A glutamate on a loop of the target, a single-stranded DNA-binding protein from a Saprospiraceae bacterium, stood out at this site: the starting nanobody met it with both framework and CDR3 side chains. Structures and outcomes were computed rather than measured, so every effect on binding is a prediction.

Target: MKNLFNTVQLIGHLGQKPEIFTLETGRMVARVSLATNEQYYSSSGEKVNNTSWHNLVAWDKKANFLEKYFAKGNRVLVHGRIATRQYEDKNGIKRNVTEVIVSDLMKFDKSEV

Starting nanobody, numbered sequentially: QVKLQESGGGLVQPGGSLRLSCASSVPVSSIVSMGWYRQAPGKQRELVAGIDKDGDTKYADSVKGRFTISRDDAKNTVFLQMNSLTTEDTAVYYCNALLWRPTSLEKYWGQGTQVTVSS

Co-folded model of the target and the binder:
Amino acid sequence: MKNLFNTVQLIGHLGQKPEIFTLETGRMVARVSLATNEQYYSSSGEKVNNTSWHNLVAWDKKANFLEKYFAKGNRVLVHGRIATRQYEDKNGIKRNVTEVIVSDLMKFDKSEV
Amino acid sequence: QVKLQESGGGLVQPGGSLRLSCASSVPVSSIVSMGWYRQAPGKQRELVAGIDKDGDTKYADSVKGRFTISRDDAKNTVFLQMNSLTTEDTAVYYCNALLWRPTSLEKYWGQGTQVTVSS
Repeated sequence: MKNLFNTVQLIGHLGQKPEIFTLETGRMVARVSLATNEQYYSSSGEKVNNTSWHNLVAWDKKANFLEKYFAKGNRVLVHGRIATRQYEDKNGIKRNVTEVIVSDLMKFDKSEV
Repeated sequence: QVKLQESGGGLVQPGGSLRLSCASSVPVSSIVSMGWYRQAPGKQRELVAGIDKDGDTKYADSVKGRFTISRDDAKNTVFLQMNSLTTEDTAVYYCNALLWRPTSLEKYWGQGTQVTVSS
């Protein structure tokens, strides 16, 4: 990690099989969603479950690693940085999306031994 | 809607040069990669040169050392400098762009510009 001003660590579950795309330059990019779950107690003492969704993006070797070894539902640790970019939707409207650019990832594999 | 407009094609003698331009209706900084393709009569469309958002480039072997792809973010434009042209470079040249939306990666194409290399 080269920049301490922009770092994030997330632990959660992949929402789908990672998708791979190849750019005109031959570079690879992968995308996949990550669900993080939080539990806390409300002021009335009731248990609340909260799920947040994050857009993961991986480049080059990390993209290939995601595509080859990861699947929907895998529990993963992700280390990366947050990036916000603009895009135009199919109606021509400018929108923002926030993505986590993966620098490192690790799978917590349920199928041990 | 993303629109790509090529310009700079035309007739040139062998050994000559042309500079193609591709103007984008959206900031090129929001485009994950752009490229130039060409299609000669009776041949399949082929990649000539590509450039991504980080400035990395790729060239077809047939144009290496003669062609240079570049971009100017201030002008929302991608260029293809073509030097030492031969009759084998005669083709319609197409600009393309890849936009990365959260749910899709989409290609957009220009209309093409004719490059003719002849005596």

That glutamate, E24, hydrogen-bonded to binder Y37 and N96 and paired with binder K107. Nearby, target R27 formed salt bridges with the CDR2 aspartates, while target strands offered F21, L23, W59 and Y87 for packing. The starting design was the first running best.

## Mutant 1

S33N and L105R replaced a CDR1 serine resting on target L23 and a CDR3 leucine against target F21. The mutant underperformed in silico. It had no reliable pose, and either edit, each at a nonpolar contact, could have been responsible.

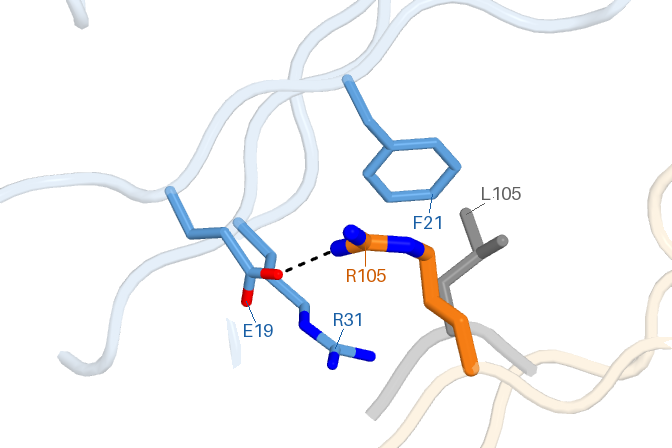
L105R near target E19, F21 and R31, with the old side chain gray, the new one orange and target residues blue. Here and below, any dashes link polar atoms that lie close in one sampled model; the discussion ignores those that don't recur across predictions.

## Mutant 2

R101P, P102G and T103L rewrote part of CDR3. R101 had lain along target Y87, E88 and D89, P102 had touched Y87 and V97, and T103 had grazed R31. Predicted binding was essentially unchanged. P101 made little contact, but the backbones of G102 and L103 hydrogen-bonded to target R85 and R31, respectively, perhaps offsetting the lost packing.

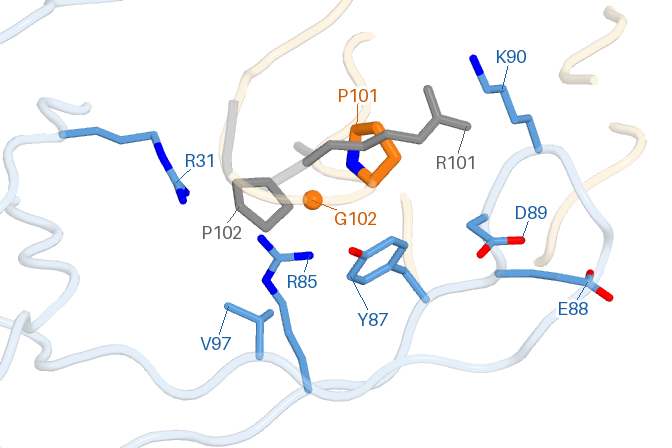
R101P and P102G beside target R31, R85 and Y87.

## Mutant 3

I51L altered a CDR2 residue that only brushed target T25. The edit was computed to be neutral. Leucine, similar in size and hydrophobicity, kept the same faint contact.

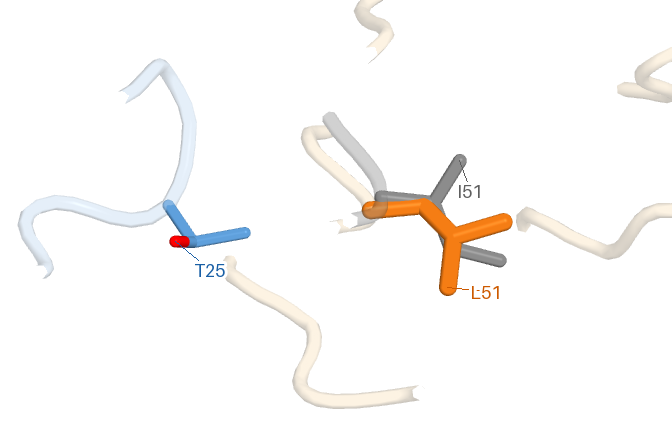
I51L near target T25.

## Mutant 4

I51P changed the same isoleucine at the edge of target T25. It was predicted to impair binding severely, and no dependable pose emerged. Since leucine was tolerated, proline probably distorted the binder strand leading into CDR2.

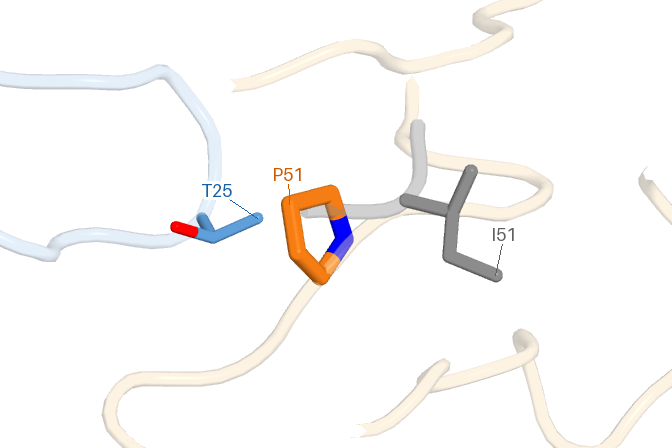
I51P near target T25.

## Mutant 5

G50Y put an aromatic ring on a CDR2 glycine that scarcely reached target E24 and T25. In silico, the mutant matched the running best. Y50 packed against E24 and CDR1 gained contacts with target Q86 and Y87, but binder S33 and R101 lost packing, suggesting an even trade.

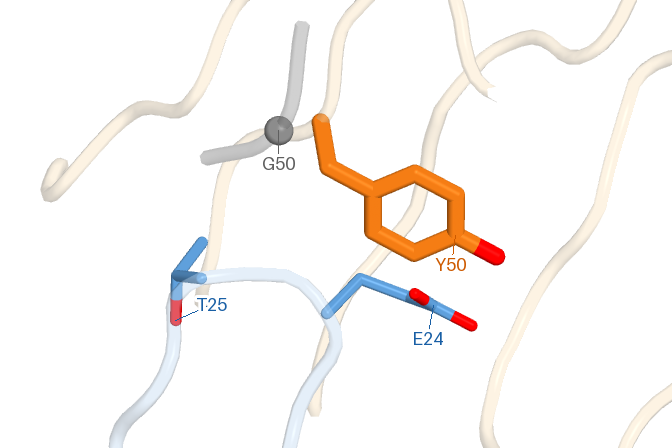
G50Y beside target E24 and T25.

## Mutant 6

P102F replaced the CDR3 proline that lay on target Y87 and V97 and hydrogen-bonded through its backbone to R31. The mutant outperformed the starting design in silico and became the running best.

F102 kept that packing, while its backbone bonded to target R85 instead. Binder P27 settled against target Q86, Y87 and K94, although binder W100 lost some contacts, including its own bond to R85. Removing proline frees a backbone NH and relaxes the loop, which may have mattered as much as the added ring.

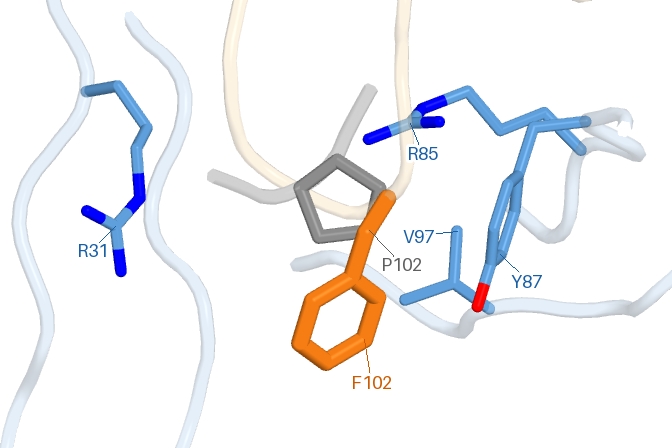
P102F with target R31, R85, Y87 and V97.

## Mutant 7

S30H, G50N and K107N changed a CDR1 serine on target Y87, the glycine near target E24, and the CDR3 lysine paired with E24. Together they left predicted binding about level. H30 hardly reached target Q86 and N107 had no stable contact, but N50 and binder K58 packed on E24, possibly compensating for the lost salt bridge.

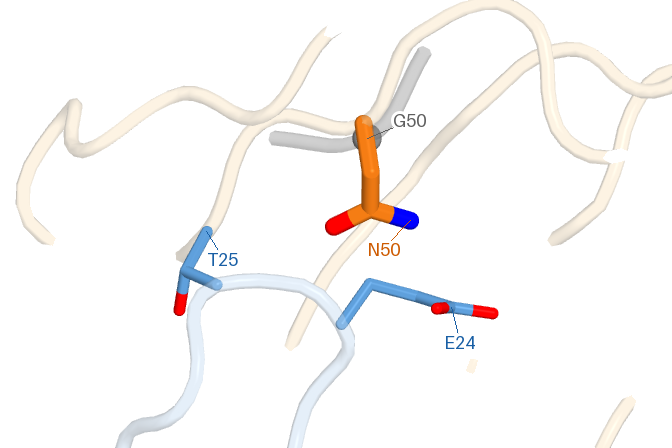
G50N beside target E24 and T25.

## Mutant 8

S33N was paired with L105S. In the running best, S33 touched target L23 and hydrogen-bonded to E24, while L105 lay on target F21. The pair was computed to be strongly unfavorable, with no trustworthy pose. Crowding at position 33 and lost hydrophobic cover at 105 were both plausible causes.

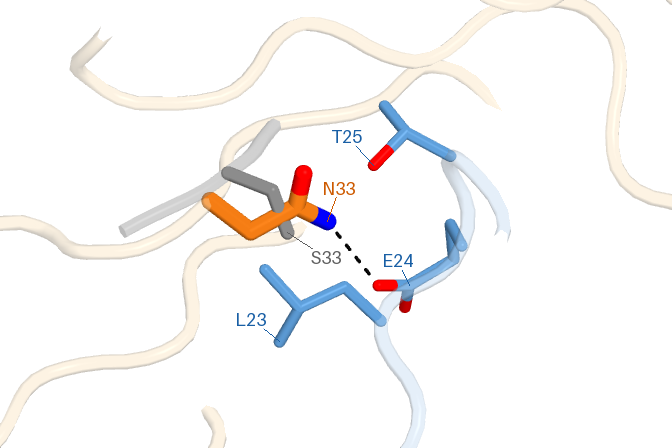
S33N near target L23, E24 and T25.

## Mutant 9

P27A trimmed the CDR1 proline resting on target Q86, Y87 and K94. No clear change in binding was predicted. A27 made no lasting contact and its neighbors also lost contacts, while binder S33 and N96 gained hydrogen bonds to target E24. The proline's packing therefore seemed dispensable.

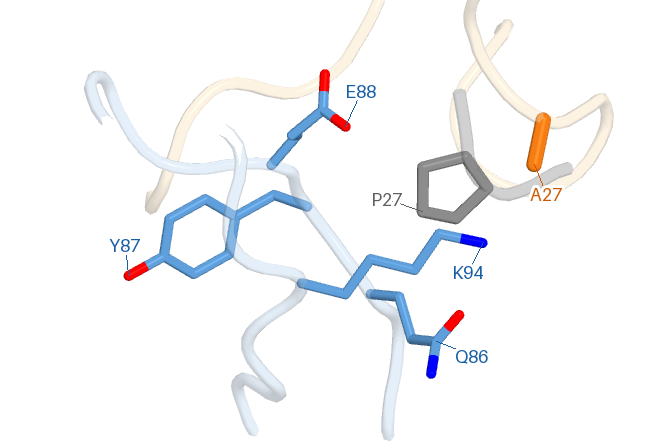
P27A with target Q86, Y87 and K94.

## Mutant 10

D52Y replaced a CDR2 aspartate that hydrogen-bonded to target T25 and formed a salt bridge with target R27. This edit was predicted to weaken binding greatly. The complex could not be modeled with confidence, likely because tyrosine removed the charge and added bulk in a close polar contact.

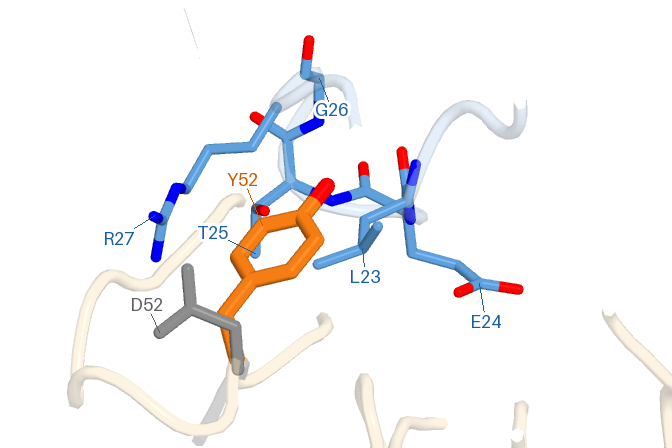
D52Y, laid onto the earlier design's pose, near target T25 and R27.

## Mutant 11

R101P and F102G altered an arginine bonded to the backbone of target E88 and D89 and the phenylalanine on target Y87 and V97. The combination was computed to be unfavorable, and its pose was uncertain. Mutant 2 had carried the same residues without penalty, but it included T103L and was compared with the starting design.

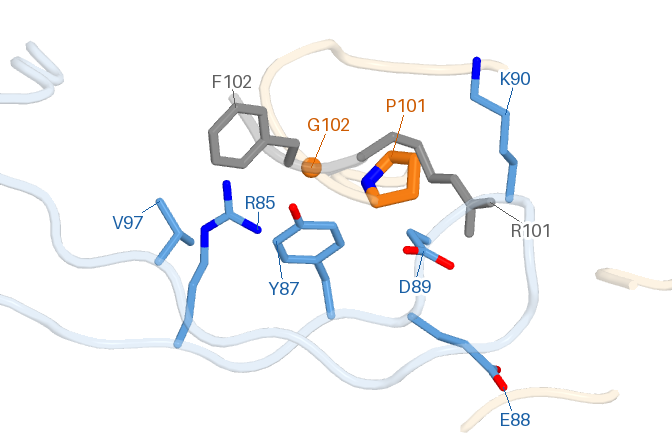
F102G and R101P with target R85, Y87, E88 and V97.

## Mutant 12

S33N joined R101P and F102G, changing the serine at target L23 and E24 along with the CDR3 residues at target Y87 to D89. The mutant underperformed badly in silico and lacked a credible pose. The drop was larger than in mutant 11, which differed only at position 33, suggesting that asparagine fitted poorly there.

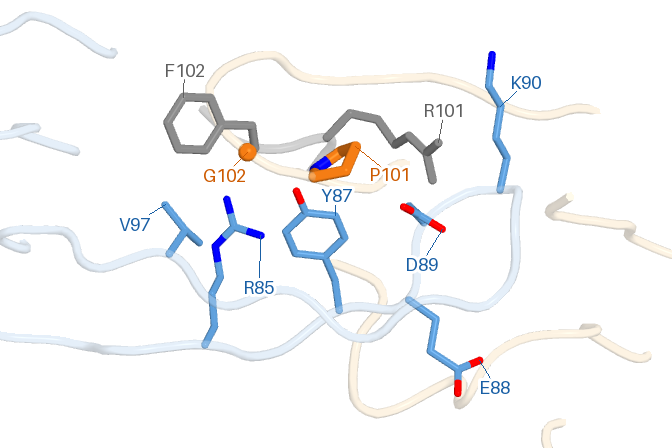
F102G and R101P near target Y87, E88, D89 and V97.

## Mutant 13

S33E, D52L and F102G changed the binder's contacts with target L23 and E24, T25 and R27, and Y87 and V97, respectively. A large impairment of binding was predicted, with no settled pose. E33 may have repelled target E24, and L52 could not pair with target R27, but the effects were not separable.

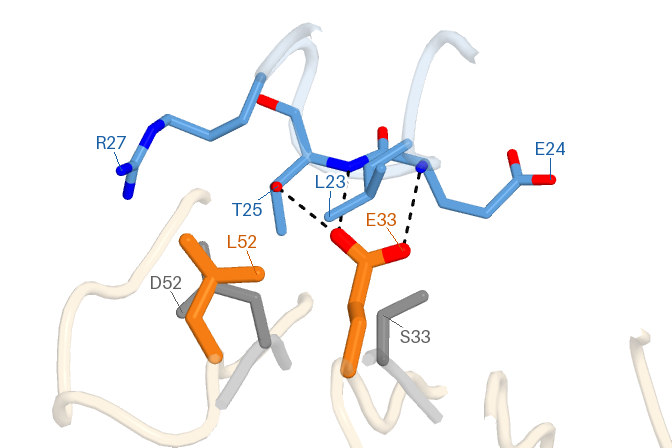
S33E and D52L near target L23, E24, T25 and R27.

## Mutant 14

V32T added polarity to a CDR1 position lying on target L23 and W59. The mutant performed on par with the running best in silico. Threonine, shaped much like valine, held L23 but lost W59. Binder P27 also lost its packing, perhaps balanced by new hydrogen bonds from binder S33 and N96 to target E24.

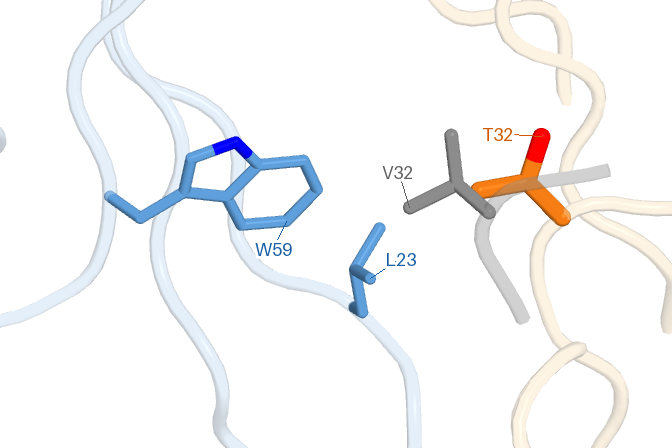
V32T with target L23 and W59.

## Mutant 15

S33N and R101N replaced the serine at target L23 and E24 and the arginine bonded to the backbone of target E88 and D89. Predicted binding weakened sharply, and no convincing pose was found. Every mutant containing N33 had underperformed, making it the likelier cause, though it was never tested alone.

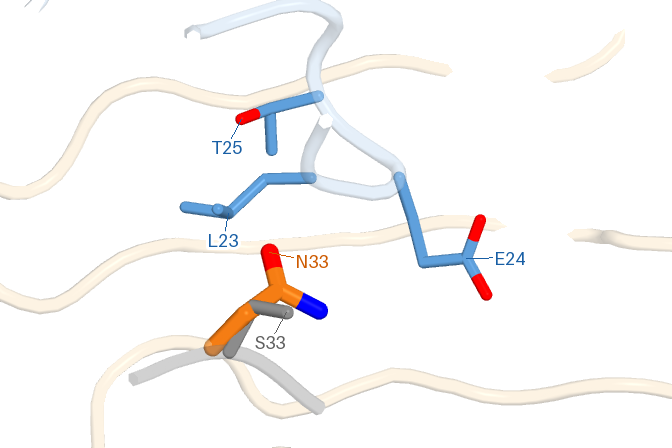
S33N beside target L23, E24 and T25.

## Mutant 16

N96Y, L98I and R101Q all fell in CDR3. N96 by then only skimmed target E24, L98 lay on target L23, and R101 bonded to the backbone of target E88 and D89. The set was predicted to improve binding and joined P102F in the running best.

Y96 packed against E24, I98 spanned target F21 and L23, and Q101 retained the bond to E88. Binder L105 reached target V29 and binder E106 paired with target K90, while binder P27 lost its packing. Fuller coverage of the F21 to E24 stretch may have helped, as may less positive charge near K90, but no edit could be credited individually.

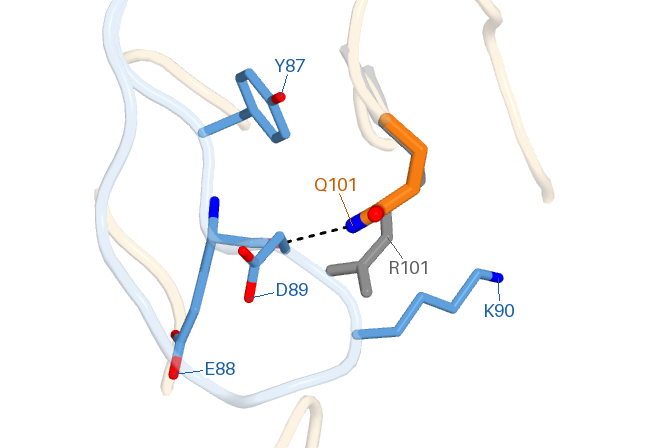
R101Q with target Y87, E88, D89 and K90.

## Mutant 17

S30Q and F102G changed a CDR1 serine now only glancing target Q86 and Y87, and the phenylalanine packed on target Y87 and V97. The pair was predicted to strengthen binding and was carried into the running best.

Q30 packed on Y87 and hydrogen-bonded to the backbone of target E88. G102 gave up the ring's packing but kept the backbone bond to target R85, and binder P27 returned to target Q86 and Y87. CDR1 appeared to take over at Y87, which might explain why glycine suited this setting, although neither edit was isolated.

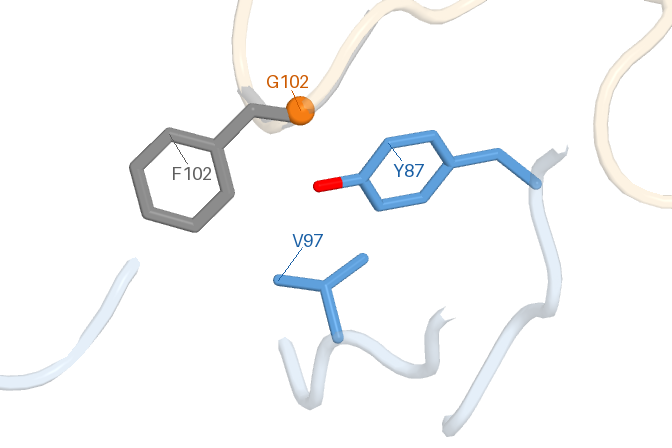
F102G beside target Y87 and V97.

## What the predictions favored

Mutant 17 was the best design overall. With S30Q, N96Y, L98I, R101Q and P102G, it far outperformed the start in silico and had a confidently modeled interface.

Final sequence: QVKLQESGGGLVQPGGSLRLSCASSVPVSQIVSMGWYRQAPGKQRELVAGIDKDGDTKYADSVKGRFTISRDDAKNTVFLQMNSLTTEDTAVYYCYAILWQGTSLEKYWGQGTQVTVSS

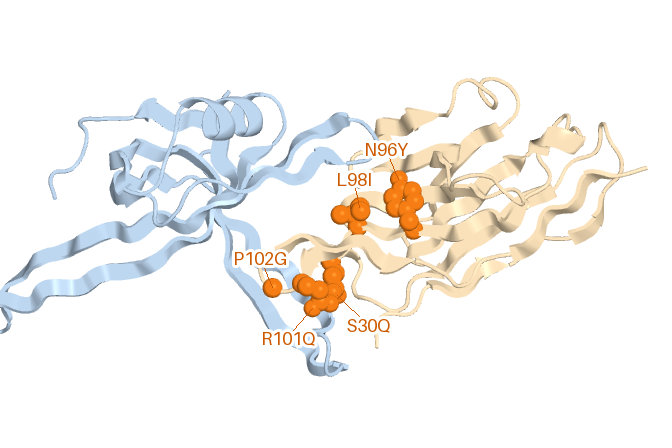
The final complex, with the target pale blue, the binder pale orange and side chains differing from the start as orange spheres.

The predictions favored surrounding target E24 with binder Y37, Y96 and K107, though the lysine was replaceable in one combination. They favored acidic residues at binder 52 and 54 facing target R27, with E106 opposite target K90. Hydrophobic I98 and L105 covered the target's F21 and L23 patch, V32 reached target L23 and W59, and W100 lay on target R31, V57 and R85.

Along the target strand from R85 to E88, the preferred design used glutamines at binder 30 and 101 to bond to the backbone, and a non-proline residue at 102 whose own backbone engaged R85. The predictions argued against proline at binder 51, bulky uncharged residues at 52 and anything larger than serine at 33. More tentatively, since those edits always came with S33N, they disfavored polar or charged replacements for L105.